User: The target is a cysteine-rich secretory protein family protein from Verrucomicrobium sp. GAS474.

Target sequence: MAAVFGLAAAWLAAPLPAAAKGNDDEVFQQEAVRQINGFRASEKRGPVTLDPALNALASEWAAKLAHEGEMEHRSMGNMRTLLSSHGWSALNENLFMSSAPSASPSEVIAAWKESTGHRRNLLQGNITRIGIGTAAGKAGFFVVFNGAGG

Starting minibinder: MRAPPRRIHIGAINLQPIPPDADLAQADAGIAEFEAALAELDDDDEYILTMRVVPADPDDPDRYILELTARRVRDGEREVLRRSFELDAVR

Modelled complex:
Amino acid sequence: MAAVFGLAAAWLAAPLPAAAKGNDDEVFQQEAVRQINGFRASEKRGPVTLDPALNALASEWAAKLAHEGEMEHRSMGNMRTLLSSHGWSALNENLFMSSAPSASPSEVIAAWKESTGHRRNLLQGNITRIGIGTAAGKAGFFVVFNGAGG
Amino acid sequence: MRAPPRRIHIGAINLQPIPPDADLAQADAGIAEFEAALAELDDDDEYILTMRVVPADPDDPDRYILELTARRVRDGEREVLRRSFELDAVR
Repeated sequence: MAAVFGLAAAWLAAPLPAAAKGNDDEVFQQEAVRQINGFRASEKRGPVTLDPALNALASEWAAKLAHEGEMEHRSMGNMRTLLSSHGWSALNENLFMSSAPSASPSEVIAAWKESTGHRRNLLQGNITRIGIGTAAGKAGFFVVFNGAGG
Repeated sequence: MRAPPRRIHIGAINLQPIPPDADLAQADAGIAEFEAALAELDDDDEYILTMRVVPADPDDPDRYILELTARRVRDGEREVLRRSFELDAVR
């Protein structure tokens, strides 16, 4: 990610991704990880850090969701395979979708905190790295969070 | 006074660690069976999905239980699907 935005312009990522979003994703990711770590600290958890591989996975899925216009997790089978191939000791996923054209990190994290299962993923004790991806499409704005251990 | 409420959808998946000696082929078969059952649920809903692997018996290191659950978000996260599968330790 050094100096070069990691996300390509729309035509490099996939046929209908939002316009070049690398810089916007980076701002969103940095604000989100800061807020997530604030929440984790308030609940006596250690911090997490953004991970390039997890950011790429989350961004890829967010773009897919935005292109298809539907909320859908990666399959559990796919996630199990990712866990093994990356050598992670845990893997989780939170999804957010709004029919609005955008949402702030605060709005997204607040929504996840309101649900016990999503809140648990943010606070999971055996994750140390996270990835966050965003994408806008015709159906709205999508955010993907992945957390991993190891 | 305000615009129609925007729809917000959330979904979660949580895979807890799989012990390194658990039979992954058996785990994948159980996951596939669970996902087939999940596909029979209302596809307009959002779910919180959880997978974990626990010892089948604290005193038996040769067997695990794969537990898979789905909780429906709009029903206050009520559990609506559960499957359990035995896994062998591969050693």

Advisor: Every structure and effect discussed here is a prediction, with no binding measurements behind it.

User: Round 1 is I8H/P17A. In a binder loop, Ile8 rests against the target's Phe96 and Pro17 against its Ser89. What happens?

Advisor: Predicted affinity rises, making this the best design so far. The pose shifts: His8 has no lasting contact, Ala17 forms a backbone hydrogen bond with Ser89, and binder Ala12 meets target Gly117. Alanine has the backbone NH that proline lacks, which may enable that bond, though neither mutation is tested alone.

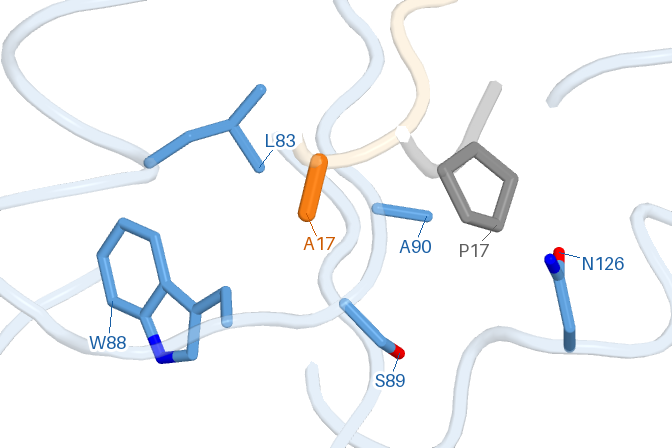
P17A near target Ser89, with the old side chain gray, the new one orange and target residues blue. The close-ups each come from a single predicted structure, whose polar contacts are dashed; the text counts only contacts that most of the models share.

User: Round 2 applies I13M/E77T to that design. Ile13 touches target His73 and Met79; Glu77 touches target Thr116 and forms a salt bridge with Arg120.

Advisor: The ranking hardly moves, so neither is kept. Met13 retains its strand contacts and adds target Met76, while Thr77 loses the bridge. Gain and loss may cancel, or both may be minor.

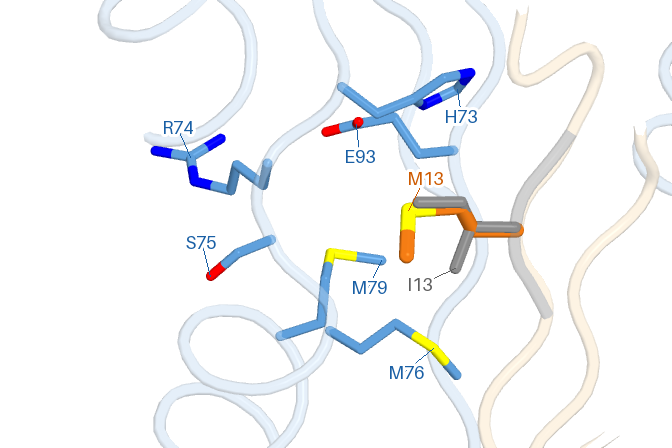
I13M among target His73, Met76, Met79 and Glu93.

User: Round 3 is A17L/I18V. Ala17 has its backbone bond to target Ser89, and Ile18 now has no regular partner.

Advisor: The pair is expected to hurt. Leu17 lies against target Leu83 and Ser89 without that bond, Val18 finds no partner, and binder Ile13 loses a hydrogen bond to target Asn121. Added grease may not repay the lost bonds.

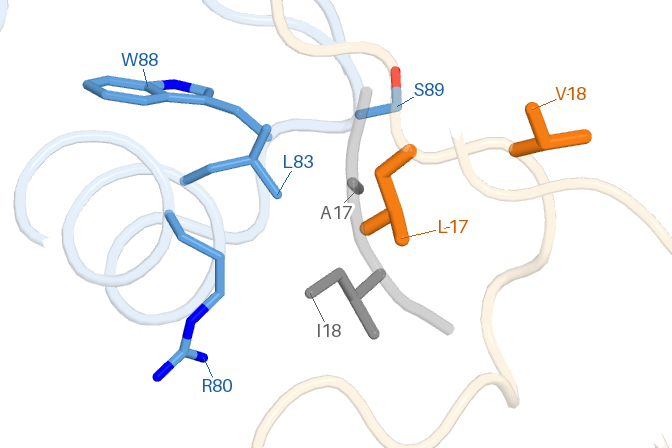
A17L/I18V near target Arg80, Leu83 and Ser89.

User: What about A17D in round 4, again replacing the alanine bonded to target Ser89?

Advisor: It is predicted to be tolerated, but is not adopted. Asp17 keeps the backbone bond and adds a hydrogen bond to target Asn126, while binder Met51 replaces Phe34 against target Met76. The backbone bond seems to matter more here than extra side-chain contacts.

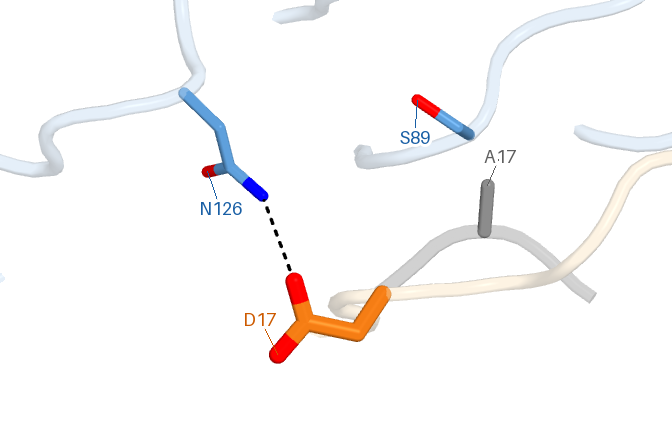
A17D beside target Ser89 and Asn126, with the old binder overlaid on the new pose.

User: Round 5 tries L15R/I18K. Leu15 nestles among target Met79, Arg80 and Leu83, its backbone paired with Leu91. Ile18 remains unengaged.

Advisor: This ranks far lower. No reliable binding arrangement emerges, so new contacts cannot be read. Plausibly, arginine suits neither the greasy patch nor the positive Arg80, and Lys18 adds further charge nearby.

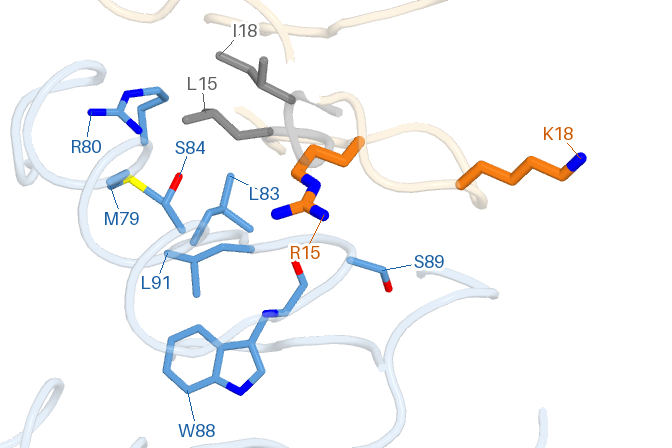
L15R/I18K overlaid on the earlier design's pose, near target Met79, Arg80 and Leu83.

User: Round 6 is E86P, at a binder strand position with no consistent target contact.

Advisor: Predicted affinity is essentially unchanged, and Glu86 stays. Proline also stays clear of the target, probably explaining the indifference, although binder Ala12 slips off target Gly117.

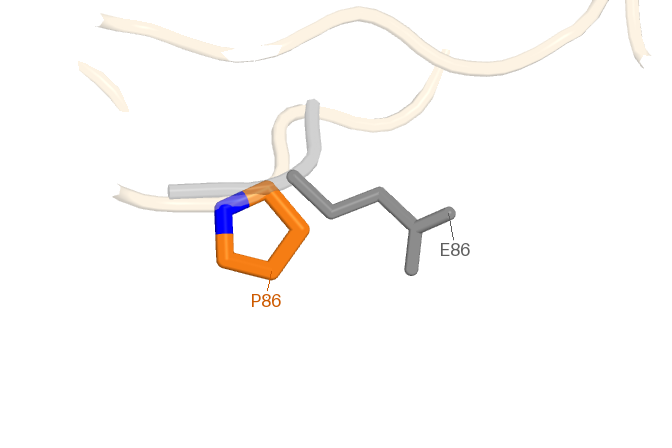
E86P, with no target residue close enough to draw.

User: Round 7 brings L15V/F34L. Leu15 covers target Met79, Arg80 and Leu83, and Phe34, on a binder helix, leans on target Met76.

Advisor: Together they are predicted to be very damaging. Val15 keeps its backbone pairing but reaches only Leu83, and Leu34 just grazes Met76. Binder Glu35 also stops resting on Met76, though Met51 gains contact there. Both smaller side chains probably leave the hydrophobic surface underfilled.

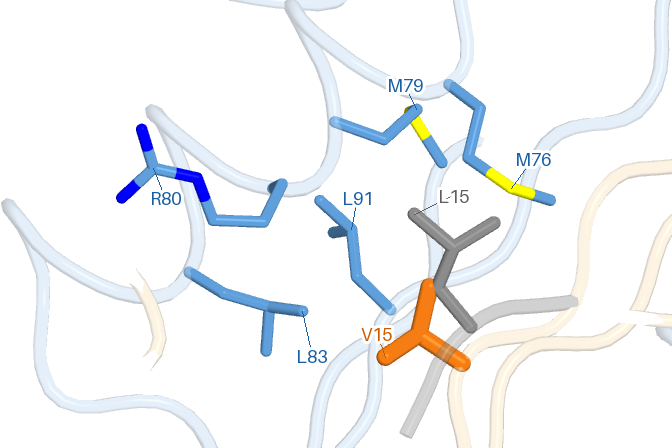
L15V facing target Met76, Met79, Arg80 and Leu83.

User: And N14S/L15Y in round 8? Asn14 touches target Asn92 and hydrogen-bonds to Asn121 and Gln124, while Leu15 occupies its usual patch.

Advisor: Predicted affinity falls. Ser14 retains only the Gln124 bond. Tyr15 touches Met79, Leu83 and Met76, hydrogen-bonding to that last residue's backbone, but leaves Arg80. Either a too-short serine or an ill-fitting ring could be responsible.

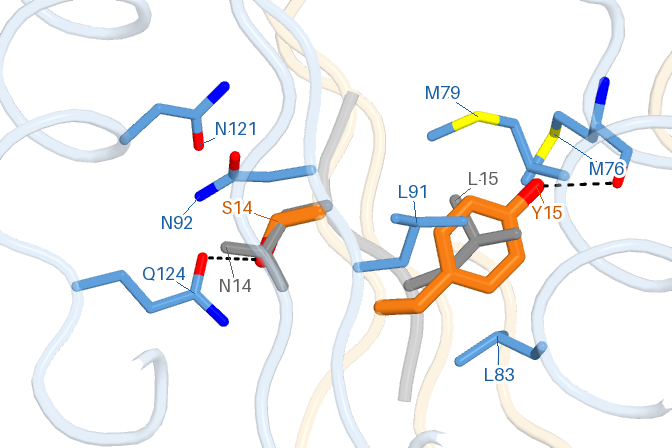
N14S/L15Y near target Met76, Met79, Leu83, Asn121 and Gln124.

User: Round 9 is I48T. Ile48, on a binder strand, sits against target Gly117.

Advisor: This is expected to help, and it joins I8H/P17A in the best design so far. Thr48 only brushes target Gly117 and Arg120, so contacts do not explain the gain. A smaller, polar residue may simply suit the edge beside a charged arginine.

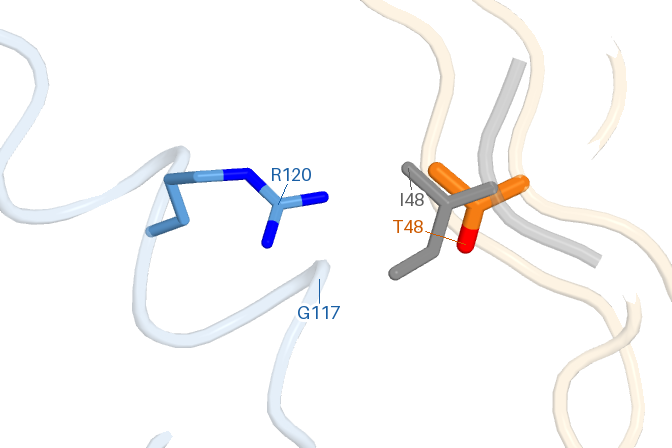
I48T near target Gly117 and Arg120.

User: Round 10 adds L24R/L49Y to that design. Binder Leu24 lies along target Arg80, and Leu49 against target Met76.

Advisor: The variant ranks much lower. Arg24 puts a positive charge beside Arg80, which also loses contact with binder Leu15, while Tyr49 still touches Met76. Repulsion is a likely cause, but tyrosine's bulk could contribute.

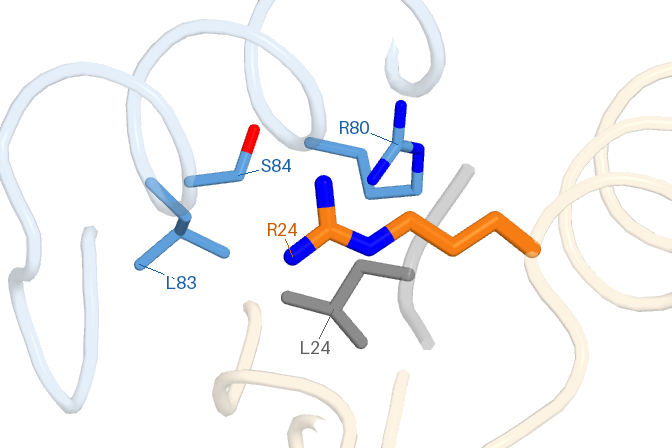
L24R beside target Arg80, Leu83 and Ser84.

User: Round 11 is H8L/L15G. His8 skims target Leu95 and Phe96, and Leu15 covers Met79, Arg80 and Leu83.

Advisor: Predicted affinity drops sharply. Leu8 has no stable contact, and Gly15 keeps only the backbone bond to target Leu91. Strand pairing apparently cannot replace the leucine side chain, though every mutation at 15 has come with a second change.

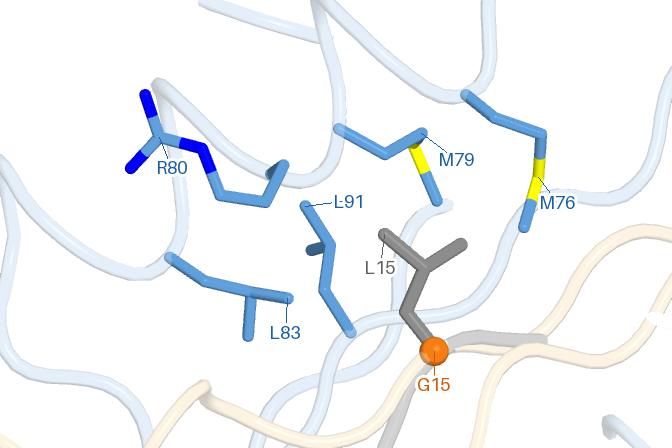
L15G facing target Met79, Arg80, Leu83 and Leu91.

User: In round 12, R6V/A12L alters the binder loop. Arg6 lightly touches target Met97, and Ala12 fits against Gly117 and His118.

Advisor: These are expected to hurt badly. Val6 has no lasting contact, and Leu12 merely grazes target His73 and Glu93. Binder Ile10 gains a hydrogen bond to His73, but Ile13 loses its bond to Asn121, Asn14 its contact with Asn92, and Glu77 its bond to Gly117. Leucine may be too large, prying its neighbors away.

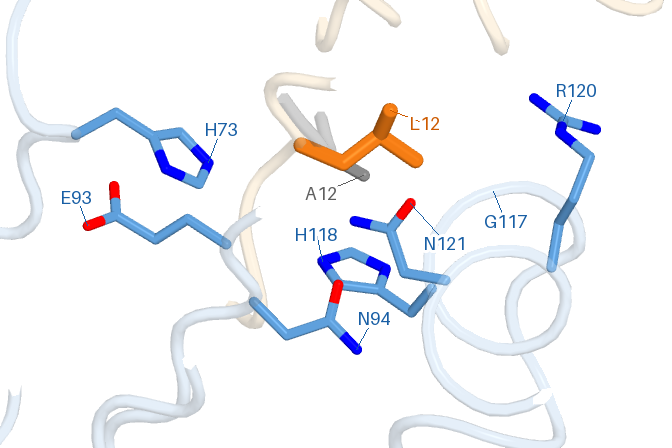
A12L among target His73, Glu93, Gly117 and His118.

User: Round 13 is D28E. Asp28, on the binder helix, forms a salt bridge with target Arg80.

Advisor: It ranks about level, so Asp28 remains. Glutamate makes the same bridge, suggesting that either length can deliver the charge.

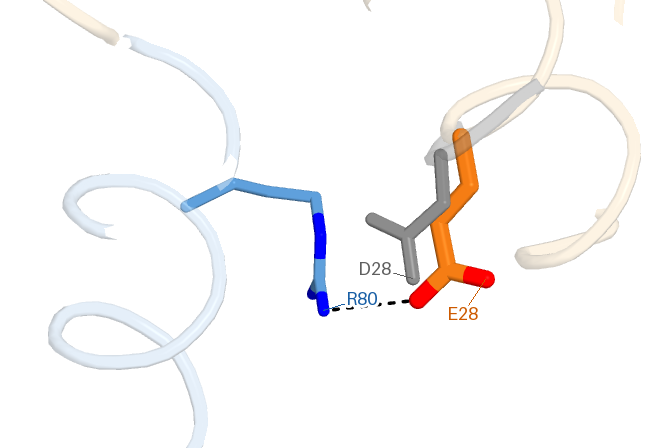
D28E with target Arg80.

User: Round 14 tries T50H. Thr50, on a binder strand, has only glancing contact with target Met76.

Advisor: The change is predicted to be tolerated, without displacing the best design so far. His50 is equally peripheral to Met76, so it seems to offer nothing new.

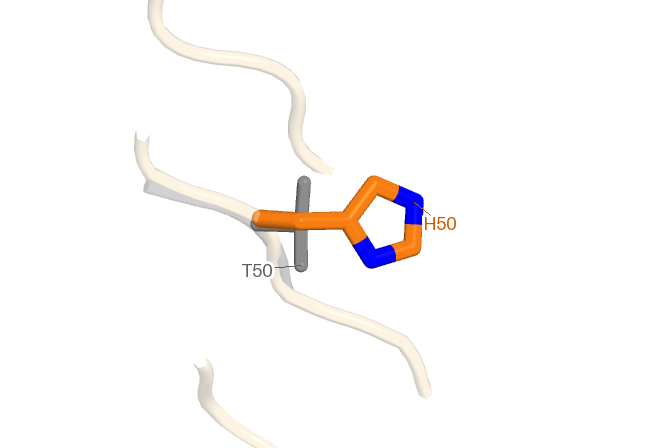
T50H, with no target residue near enough to show.

User: Round 15 is I18Y/E77Y. Ile18 now brushes target Ser89. Glu77 touches target Thr116, hydrogen-bonds to the Gly117 backbone and pairs with Arg120.

Advisor: This one ranks lower. Tyr18 still only brushes Ser89. Tyr77 hydrogen-bonds to Ser115 and the Thr116 and Gly117 backbones, but gives up the salt bridge. Round 2 lost that bridge without a net penalty, so the bulk of either ring may also matter.

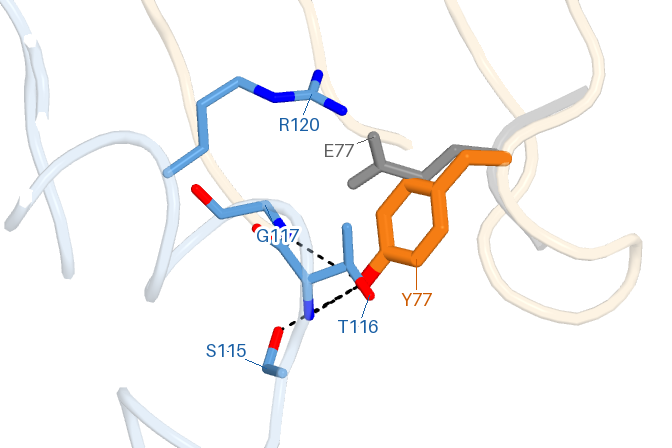
E77Y near target Ser115, Thr116, Gly117 and Arg120.

User: Round 16 is T50I, replacing the threonine that skims target Met76.

Advisor: Predicted affinity declines. Ile50 makes only faint contact with target Met76 and Arg120, while binder Arg71 now lies near Arg120. That repulsion may contribute, and unlike threonine or histidine, isoleucine brings nothing polar to this edge.

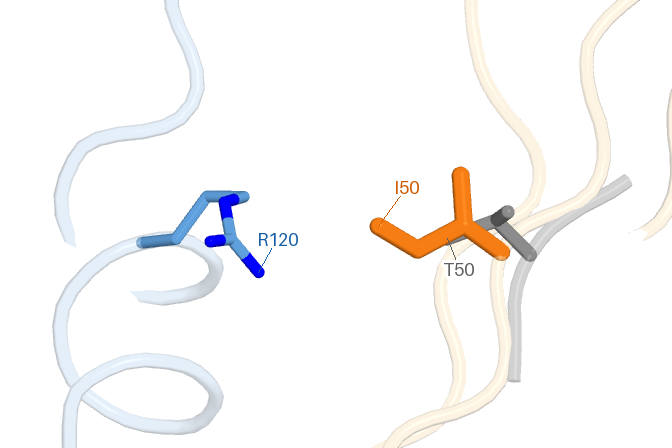
T50I near target Arg120.

User: Which design is best overall, and what does this target want?

Advisor: The round 9 design, carrying I8H/P17A/I48T, ranks far higher than the start and has a confidently predicted interface.

Final sequence: MRAPPRRHHIGAINLQAIPPDADLAQADAGIAEFEAALAELDDDDEYTLTMRVVPADPDDPDRYILELTARRVRDGEREVLRRSFELDAVR

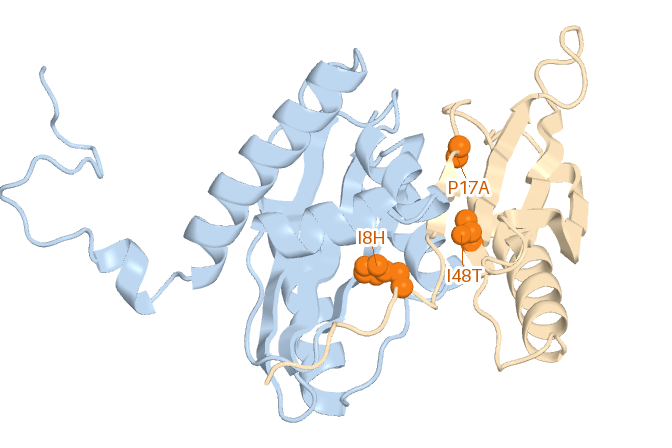
The final complex, with the target pale blue, the binder pale orange and the changed side chains as orange spheres.

The predictions favor a binder strand whose backbone pairs with the target's: Ile13 with Glu93, Leu15 with Leu91 and, just beyond, Ala17 with Ser89. Along it they prefer a small residue at 12 against Gly117 and His118, asparagine at 14 for Asn121 and Gln124, and leucine at 15 for Met79, Arg80 and Leu83. Much of this evidence comes from paired mutations.

Around that strand, binder Ile31, Phe34, Leu49 and Leu68 give target Met76 hydrophobic cover. Target Arg80 takes Leu24 alongside it and either acid at 28, while target Arg120 pairs with Glu77. Threonine suits the edge positions 48 and 50 better than isoleucine. The predictions argue against positive charge near either arginine, bulk at 12, shrinking Leu15 or Phe34, and losing the backbone bond at 17.